# Side-chain requirements of a minibinder against a bacterial tetraphosphatase

A leucine in a loop of the target lies at the centre of this binding site, offering its backbone to a hydrogen bond and its side chain to a strand and a helix of the binder. The target is the symmetrical bis(5'-nucleosyl)-tetraphosphatase of Pseudomonadota, and the binder is a 94-residue minibinder.

Target sequence: MATYLIGDVHGCYDELIALLHKVEFTPGKDTLWLTGDLVARGPGSLDVLRYVKSLGDSVRLVLGNHDLHLLAVFAGISRNKPKDRLTPLLEAPDADELLNWLRRQPLLQIDEEKKLVMAHAGITPQWIYRPPKSARAM

Starting binder sequence: GEDEDEDDRPLPPVSALPPEQRELARERLRDSPPGQGWAILLDDGRFLGVIRLRDGSERAWRSRPDFDFLRIFARRAARAHFPDRPEIAAAYAQ

Computed backbone of the complex, before any changes:
Amino acid sequence: MATYLIGDVHGCYDELIALLHKVEFTPGKDTLWLTGDLVARGPGSLDVLRYVKSLGDSVRLVLGNHDLHLLAVFAGISRNKPKDRLTPLLEAPDADELLNWLRRQPLLQIDEEKKLVMAHAGITPQWIYRPPKSARAM
Amino acid sequence: GEDEDEDDRPLPPVSALPPEQRELARERLRDSPPGQGWAILLDDGRFLGVIRLRDGSERAWRSRPDFDFLRIFARRAARAHFPDRPEIAAAYAQ
Repeated sequence: MATYLIGDVHGCYDELIALLHKVEFTPGKDTLWLTGDLVARGPGSLDVLRYVKSLGDSVRLVLGNHDLHLLAVFAGISRNKPKDRLTPLLEAPDADELLNWLRRQPLLQIDEEKKLVMAHAGITPQWIYRPPKSARAM
Repeated sequence: GEDEDEDDRPLPPVSALPPEQRELARERLRDSPPGQGWAILLDDGRFLGVIRLRDGSERAWRSRPDFDFLRIFARRAARAHFPDRPEIAAAYAQ
């Protein structure tokens, strides 16, 4: 059982999958911590959300600035910026399901047992227990 | 600077919110474990950050246009949740 920490995925689905394959990440056995900004800029925001949601309890995540911006665009409050490459996600048949799931994700995660505090701005390193199989944020 | 002053303020209680926002916060926090922070998108485009602390108290902070919401909420929430460990909140002092 290993814990992997990855930040700022920014819609880079192929890179995320290649990294997880390289470290042999195993859903149901290993845990993935994501520090936010899953979406925007990269071409695969839709695939990232579908994949991360499918991981269920194998993932712990916090929302980042681009994730919050996407939620505001989805609600009709903020303007979609073409450079963010969010349109395929916003137009997907499962967009409502994915974005309602995303908006329920936390801004802050505390794991008292691991003495870990995660927010998009960072993780408190004095409290981090690092198992033998670790991945660094890309 | 203004971000440093905002970072040092106590995190307001949910009871201080306007009634509609207070109900949204309480609903979001109903099943929340202590130490998890959550965001609620408000009709005006601002975010309301909410958290239940170790002592069971419920706190909230509404985003402001001129401040870094995620950093400030995380720092103030960490300070409120770990008042005896100021180094944890200091990690978000950027």

All structures and effects on binding described here are computed, so they are plausible estimates and not measurements. Each variant is made from, and compared with, the running best, which is initially the starting design.

## 1. G37E

Binder G37 lies in a loop, where its backbone hydrogen-bonds to the backbone of target L107 and L108. With glutamate here, the variant ranks lower than the starting design. No reliable binding arrangement emerges, possibly because a charged side chain is poorly accommodated beside these leucines.

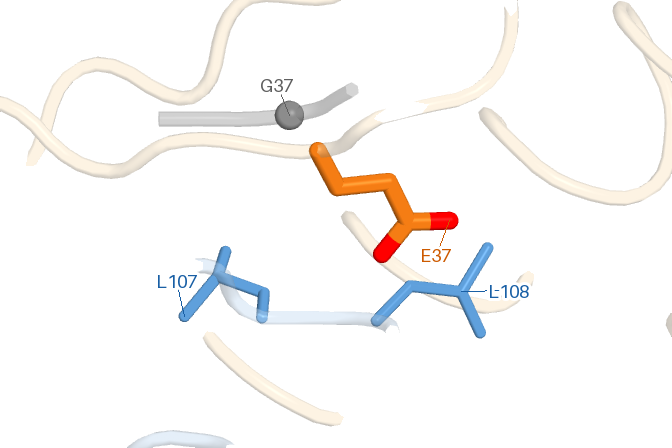
G37E beside target L107 and L108, with the old side chain in gray, the new one in orange and target residues in blue. The close-ups each come from a single predicted structure, whose polar contacts are dashed; a bond that most other predictions lack is treated as absent in the text.

## 2. D43V

The mutation D43V replaces a loop aspartate that only grazes target I77. The variant ranks far lower, and its position on the target is uncertain. So slight a contact does not explain the loss; the aspartate may instead support the binder's own loop.

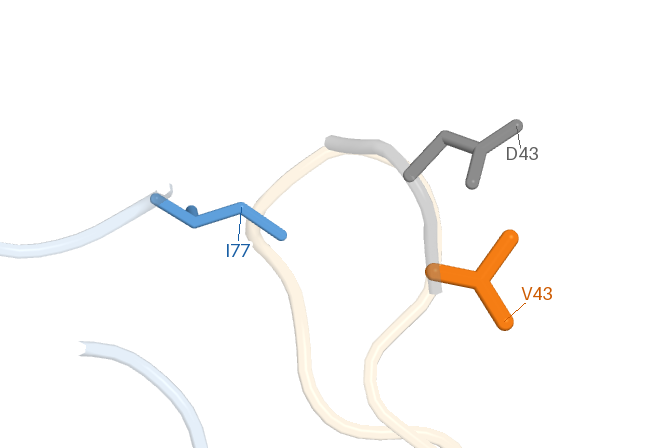
D43V near target I77, with the variant laid onto the earlier design's pose.

## 3. G37F

Phenylalanine replaces the glycine that pairs with the backbone of target L107 and L108. This design ranks far lower and cannot be placed with confidence. Since both an acidic and an aromatic residue fare poorly, the difficulty probably lies in adding a side chain where the backbones meet.

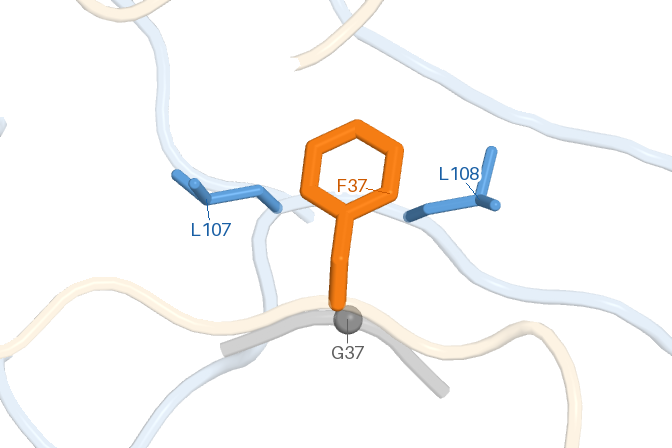
G37F with target L107 and L108.

## 4. R28D and I51W

Binder R28, in the second helix, rests against target R104 and hydrogen-bonds to its backbone, while I51, in the binder's second strand, brushes target L108. Mutating them to aspartate and tryptophan, respectively, gives a far lower rank. The complex is no longer well defined. Aspartate may be too short to replace the arginine despite its complementary charge, or tryptophan may be too bulky; the effects cannot be separated.

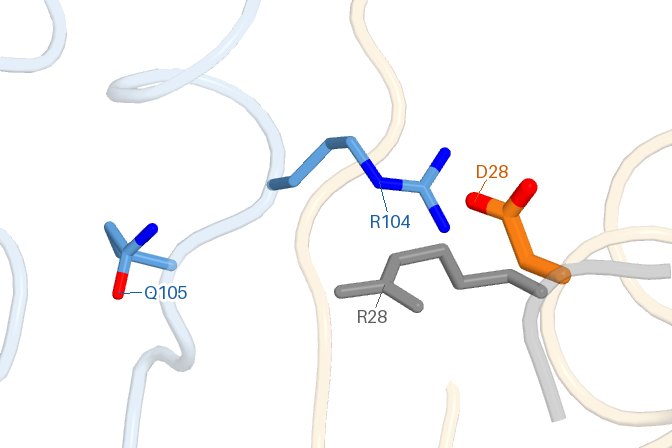
R28D with target R104 and Q105.

## 5. L41V

In the binder's first strand, L41 lies against target A72 and I77. Shortening it to valine lowers the rank. V41 only skims target L71, A72 and I77, although binder G35 gains a backbone hydrogen bond with target I110. Leucine's extra reach seems useful on this hydrophobic patch.

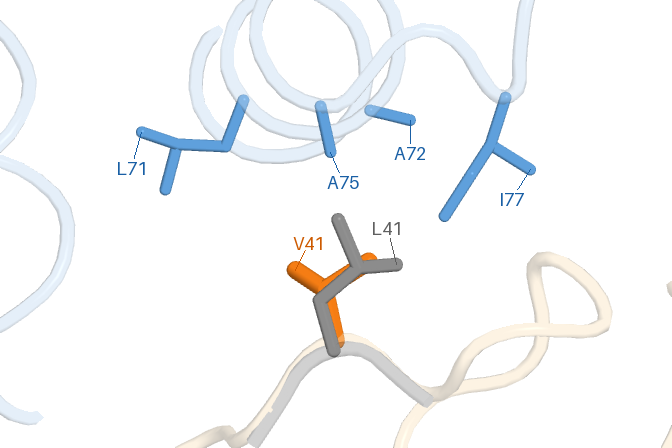
L41V among target L71, A72, A75 and I77.

## 6. G37V

G37V puts a β-branched residue into the backbone pairing with target L107 and L108. The result ranks far lower, with no dependable placement. Valine restricts backbone angles as well as adding bulk, so glycine's flexibility may matter alongside its size.

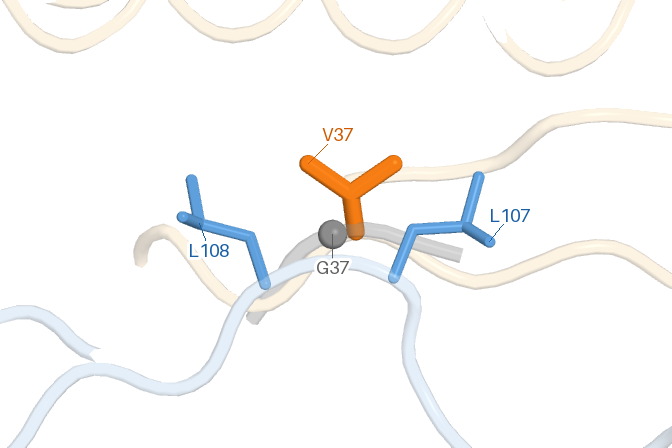
G37V next to target L107 and L108.

## 7. A77M

Binder A77, in the third helix, makes marginal contact with target L108 and here becomes methionine. The variant ranks far lower. Its binding geometry is unresolved, which suggests that the light contact does not signal room for a long side chain.

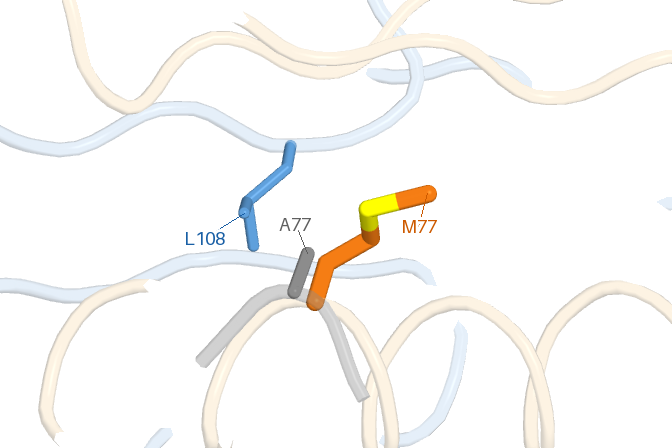
A77M beside target L108.

## 8. L70W

Tryptophan replaces L70 of the binder's third helix, which nestles among target G64, N65, L68, L107 and H120. This variant ranks lower. It has no convincing docked arrangement, perhaps because the rigid indole does not fit the leucine's space without displacing the binder.

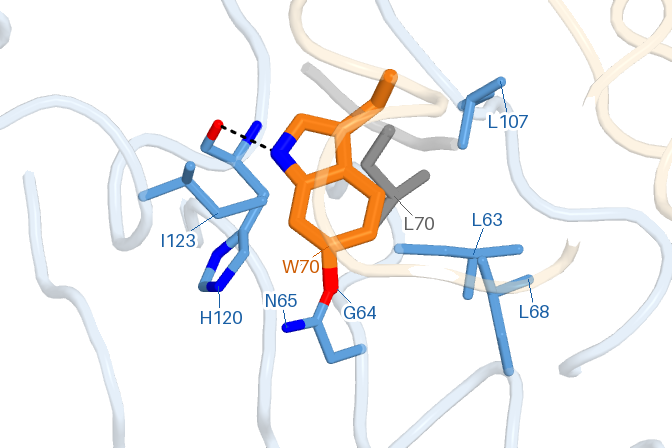
L70W among target L63, G64, N65, L68, L107, H120 and I123.

## 9. L41M and I51T

Both binder strands change: L41, against target A72 and I77, becomes methionine, and I51, just touching target L108, becomes threonine. Together the mutations rank far lower and leave the pose in doubt. A more flexible side chain on the patch or a more polar one in the strand could be responsible.

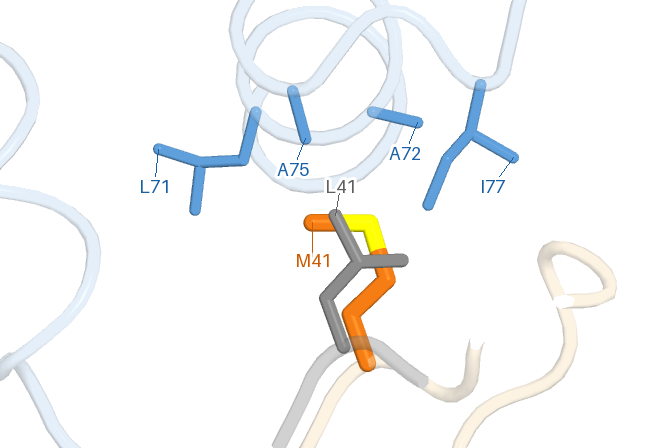
L41M with target L71, A72, A75 and I77.

## 10. L41Y and F82M

L41Y alters the binder's contact with target A72 and I77, while F82M replaces a loop phenylalanine lying on target I110 and V117. The pair ranks lower than the running best. No trustworthy contacts can be assigned. Both mutations reshape hydrophobic contacts, and either might spoil the fit.

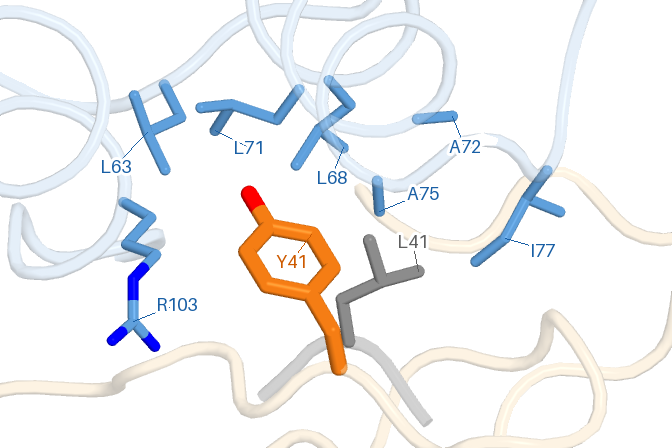
L41Y with target L63, L68, L71, A72, A75, I77 and R103.

## 11. G37Y and L70W

Tyrosine replaces the glycine paired with target L107 and L108, and tryptophan replaces the leucine seated by target N65, L68 and H120. The combination ranks lower, so the starting design remains the running best.

The binder adopts a shifted pose. Its Y37 lies against target L107 and L108 but keeps the backbone hydrogen bond only with L107, and its W70 meets target N65, L68, L107, H120 and A121. Binder L41 trades target I77 for A75, binder F69 leaves target L68, and the salt bridge from binder R54 to target E112 breaks. The larger rings appear to be accommodated at the expense of contacts elsewhere.

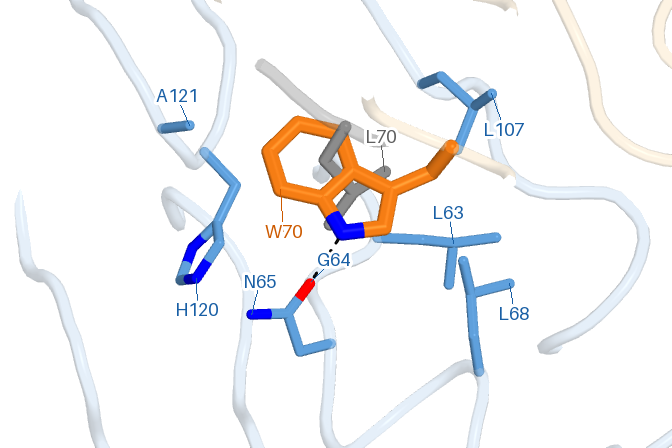
L70W with target L63, G64, N65, L68, L107, H120 and A121.

## 12. W38F

Binder W38, in the first strand, covers target R104, Q105 and P106. With phenylalanine in its place, the variant ranks far higher and becomes the running best, so W38F is carried forward.

F38 retains the contacts with target Q105 and P106 but no longer reaches R104, whose charge now lies close to that of binder R28. Neither a lost contact nor neighbouring positive charges explain the gain. One possibility is that the smaller ring lets the strand settle more easily against the target loop.

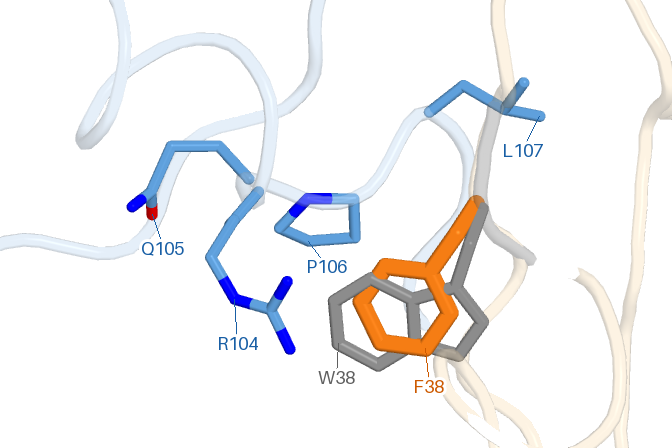
W38F against target R104, Q105, P106 and L107.

## 13. A39L and F69H

Binder A39, in the first strand, touches target L107, and binder F69, in the third helix, touches target L68 and L107. Changed to leucine and histidine, respectively, they give a design that ranks far lower than the W38F variant and lacks a credible pose. Crowding by leucine or the polarity of histidine could each disturb this hydrophobic cluster.

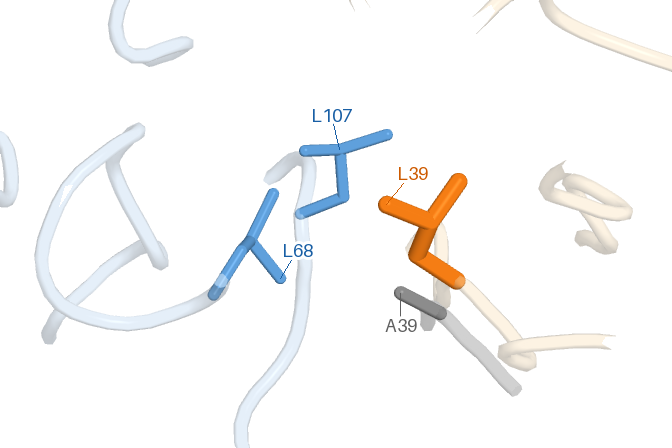
A39L beside target L68 and L107.

## 14. A77L

Leucine replaces the helical alanine that lightly contacts target L108. The rank is far lower. Binder L77 does pack against that residue, while binder R28 comes near the like charge of target R103. Taken with A77M, this suggests that bulk here strains the surrounding structure, even when it adds a hydrophobic contact.

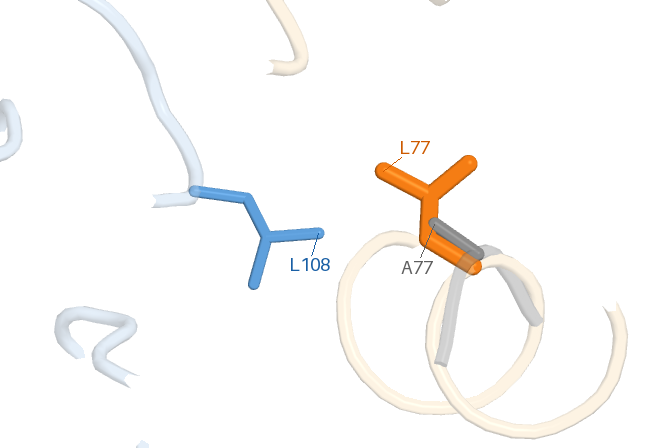
A77L next to target L108.

## 15. G37Y

Tyrosine is now introduced alone at the glycine that hydrogen-bonds to target L107 and L108. The variant ranks far lower than the running best. Unlike the earlier combination with L70W, it finds no well-supported pose, in keeping with a loop that needs glycine's compactness or flexibility.

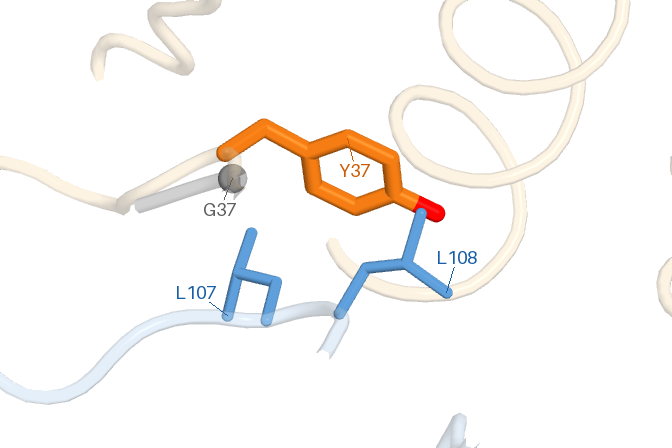
G37Y with target L107 and L108.

## 16. A77T and F82L

Threonine replaces binder A77 at the edge of target L108, and leucine replaces binder F82 on target I110 and V117. This pair ranks far lower. T77 still scarcely reaches its target neighbour, while L82 keeps target I110 but loses V117. Binder Y92 also exchanges target A121 for I123. The reduced coverage may be costly, as may a β-branched residue in a helix, but neither mutation is isolated.

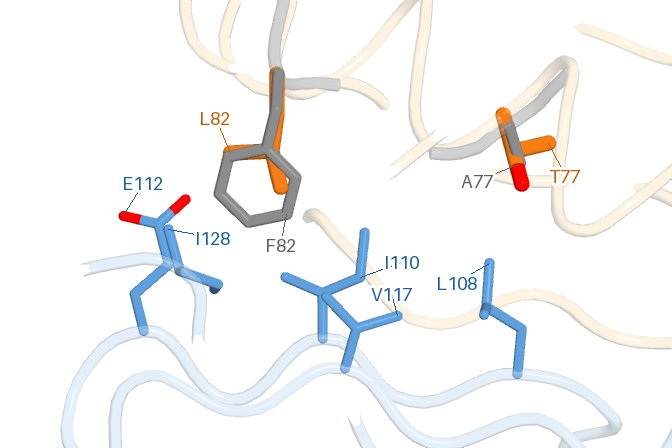
F82L and A77T with target L108, I110, E112, V117 and I128.

## 17. Y92A

In the running best, Y92 of the binder's fourth helix spreads over target A119, A121, G122 and T124. Truncation to alanine leaves the rank essentially unchanged, and the mutation is not retained. A92 contacts only target V117. The tyrosine apparently brings little net benefit, perhaps because the cost of desolvating its hydroxyl offsets its packing.

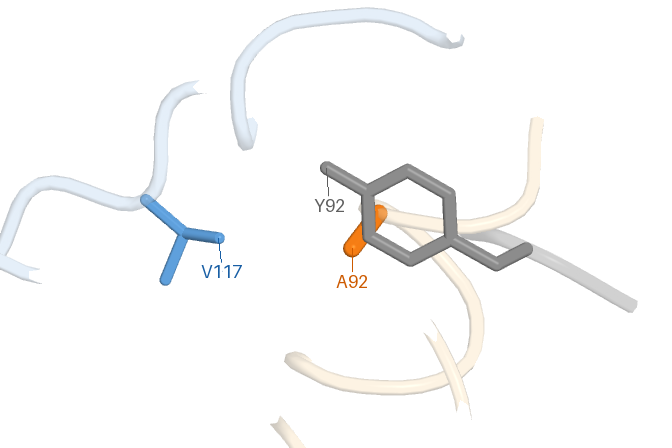
Y92A near target V117, with the old binder laid onto the new pose.

## 18. G35Q and Y92F

Glutamine replaces binder G35, a loop residue whose backbone hydrogen-bonds to target I110 in the running best, and phenylalanine replaces binder Y92 over target A119, A121, G122 and T124. The variant ranks higher, and both mutations join W38F in the running best.

Q35 now lies against target I110 in place of the hydrogen bond. F92 keeps the tyrosine's contacts and adds target V117. A ring without a hydroxyl may suit this largely nonpolar surface, but the glutamine's packing could equally account for the improvement.

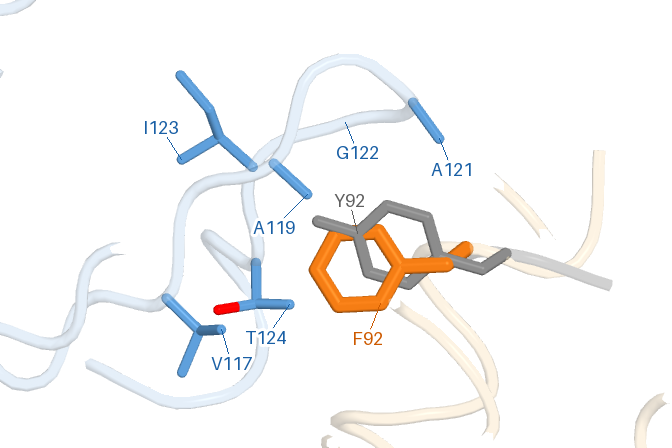
Y92F over target V117, A119, A121, G122, I123 and T124.

## 19. F82G and R85L

Two binder loop residues change: F82, on target I110 and V117, becomes glycine, and R85, on target W127, becomes leucine. The design ranks far lower and is set aside.

G82 makes no persistent contact, and L85 meets target I110 instead of W127. Binder Q36 loses its backbone hydrogen bonds with target L107 and L108, while binder G37 gains one with L108. Binder L70 picks up target L107, and binder F69 loses target L68. Removing the ring plausibly loosens the interface, although R85L may contribute.

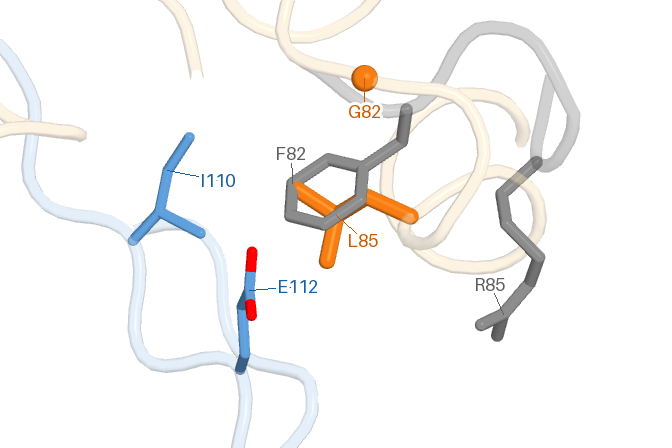
R85L and F82G near target I110 and E112, with the old binder laid onto the new pose.

## The resulting design and its interface

The best design overall is variant 18, which carries G35Q, W38F and Y92F. It ranks far higher than the starting design, and its interface is predicted with confidence.

Final binder sequence: GEDEDEDDRPLPPVSALPPEQRELARERLRDSPPQQGFAILLDDGRFLGVIRLRDGSERAWRSRPDFDFLRIFARRAARAHFPDRPEIAAAFAQ

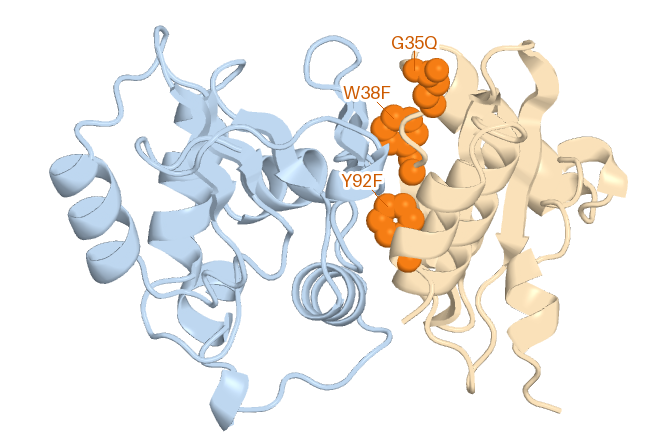
The final complex, with the target in pale blue, the binder in pale orange and the side chains that differ from the start as orange spheres.

The predictions favor a binder that lays its backbone against target L107 and L108, here through Q36 and G37, and surrounds that pairing with closely fitted hydrophobic residues. Glycine is preferred at binder position 37 over every replacement tried. At position 38, phenylalanine against target Q105 and P106 is strongly preferred to tryptophan, the only gain traceable to a single mutation.

Around this centre, the favored binder has leucine at position 41 to reach target A72 and I77, leucine at 70 beside target L68 and H120, and a small alanine at 77 next to target L108. Alanine at binder position 39 and phenylalanines at 69 and 82 also seem worth keeping, as do R28 and I51, although that evidence comes from paired mutations. Binder position 92 tolerates alanine, and phenylalanine there is favored in combination with glutamine at 35.

The predictions argue against adding bulk at binder positions 37, 70 or 77, shortening L41, or replacing the loop residue D43 with valine. Against this target, a residue that makes little contact is not necessarily free to change, and a larger hydrophobic side chain does not by itself improve predicted binding.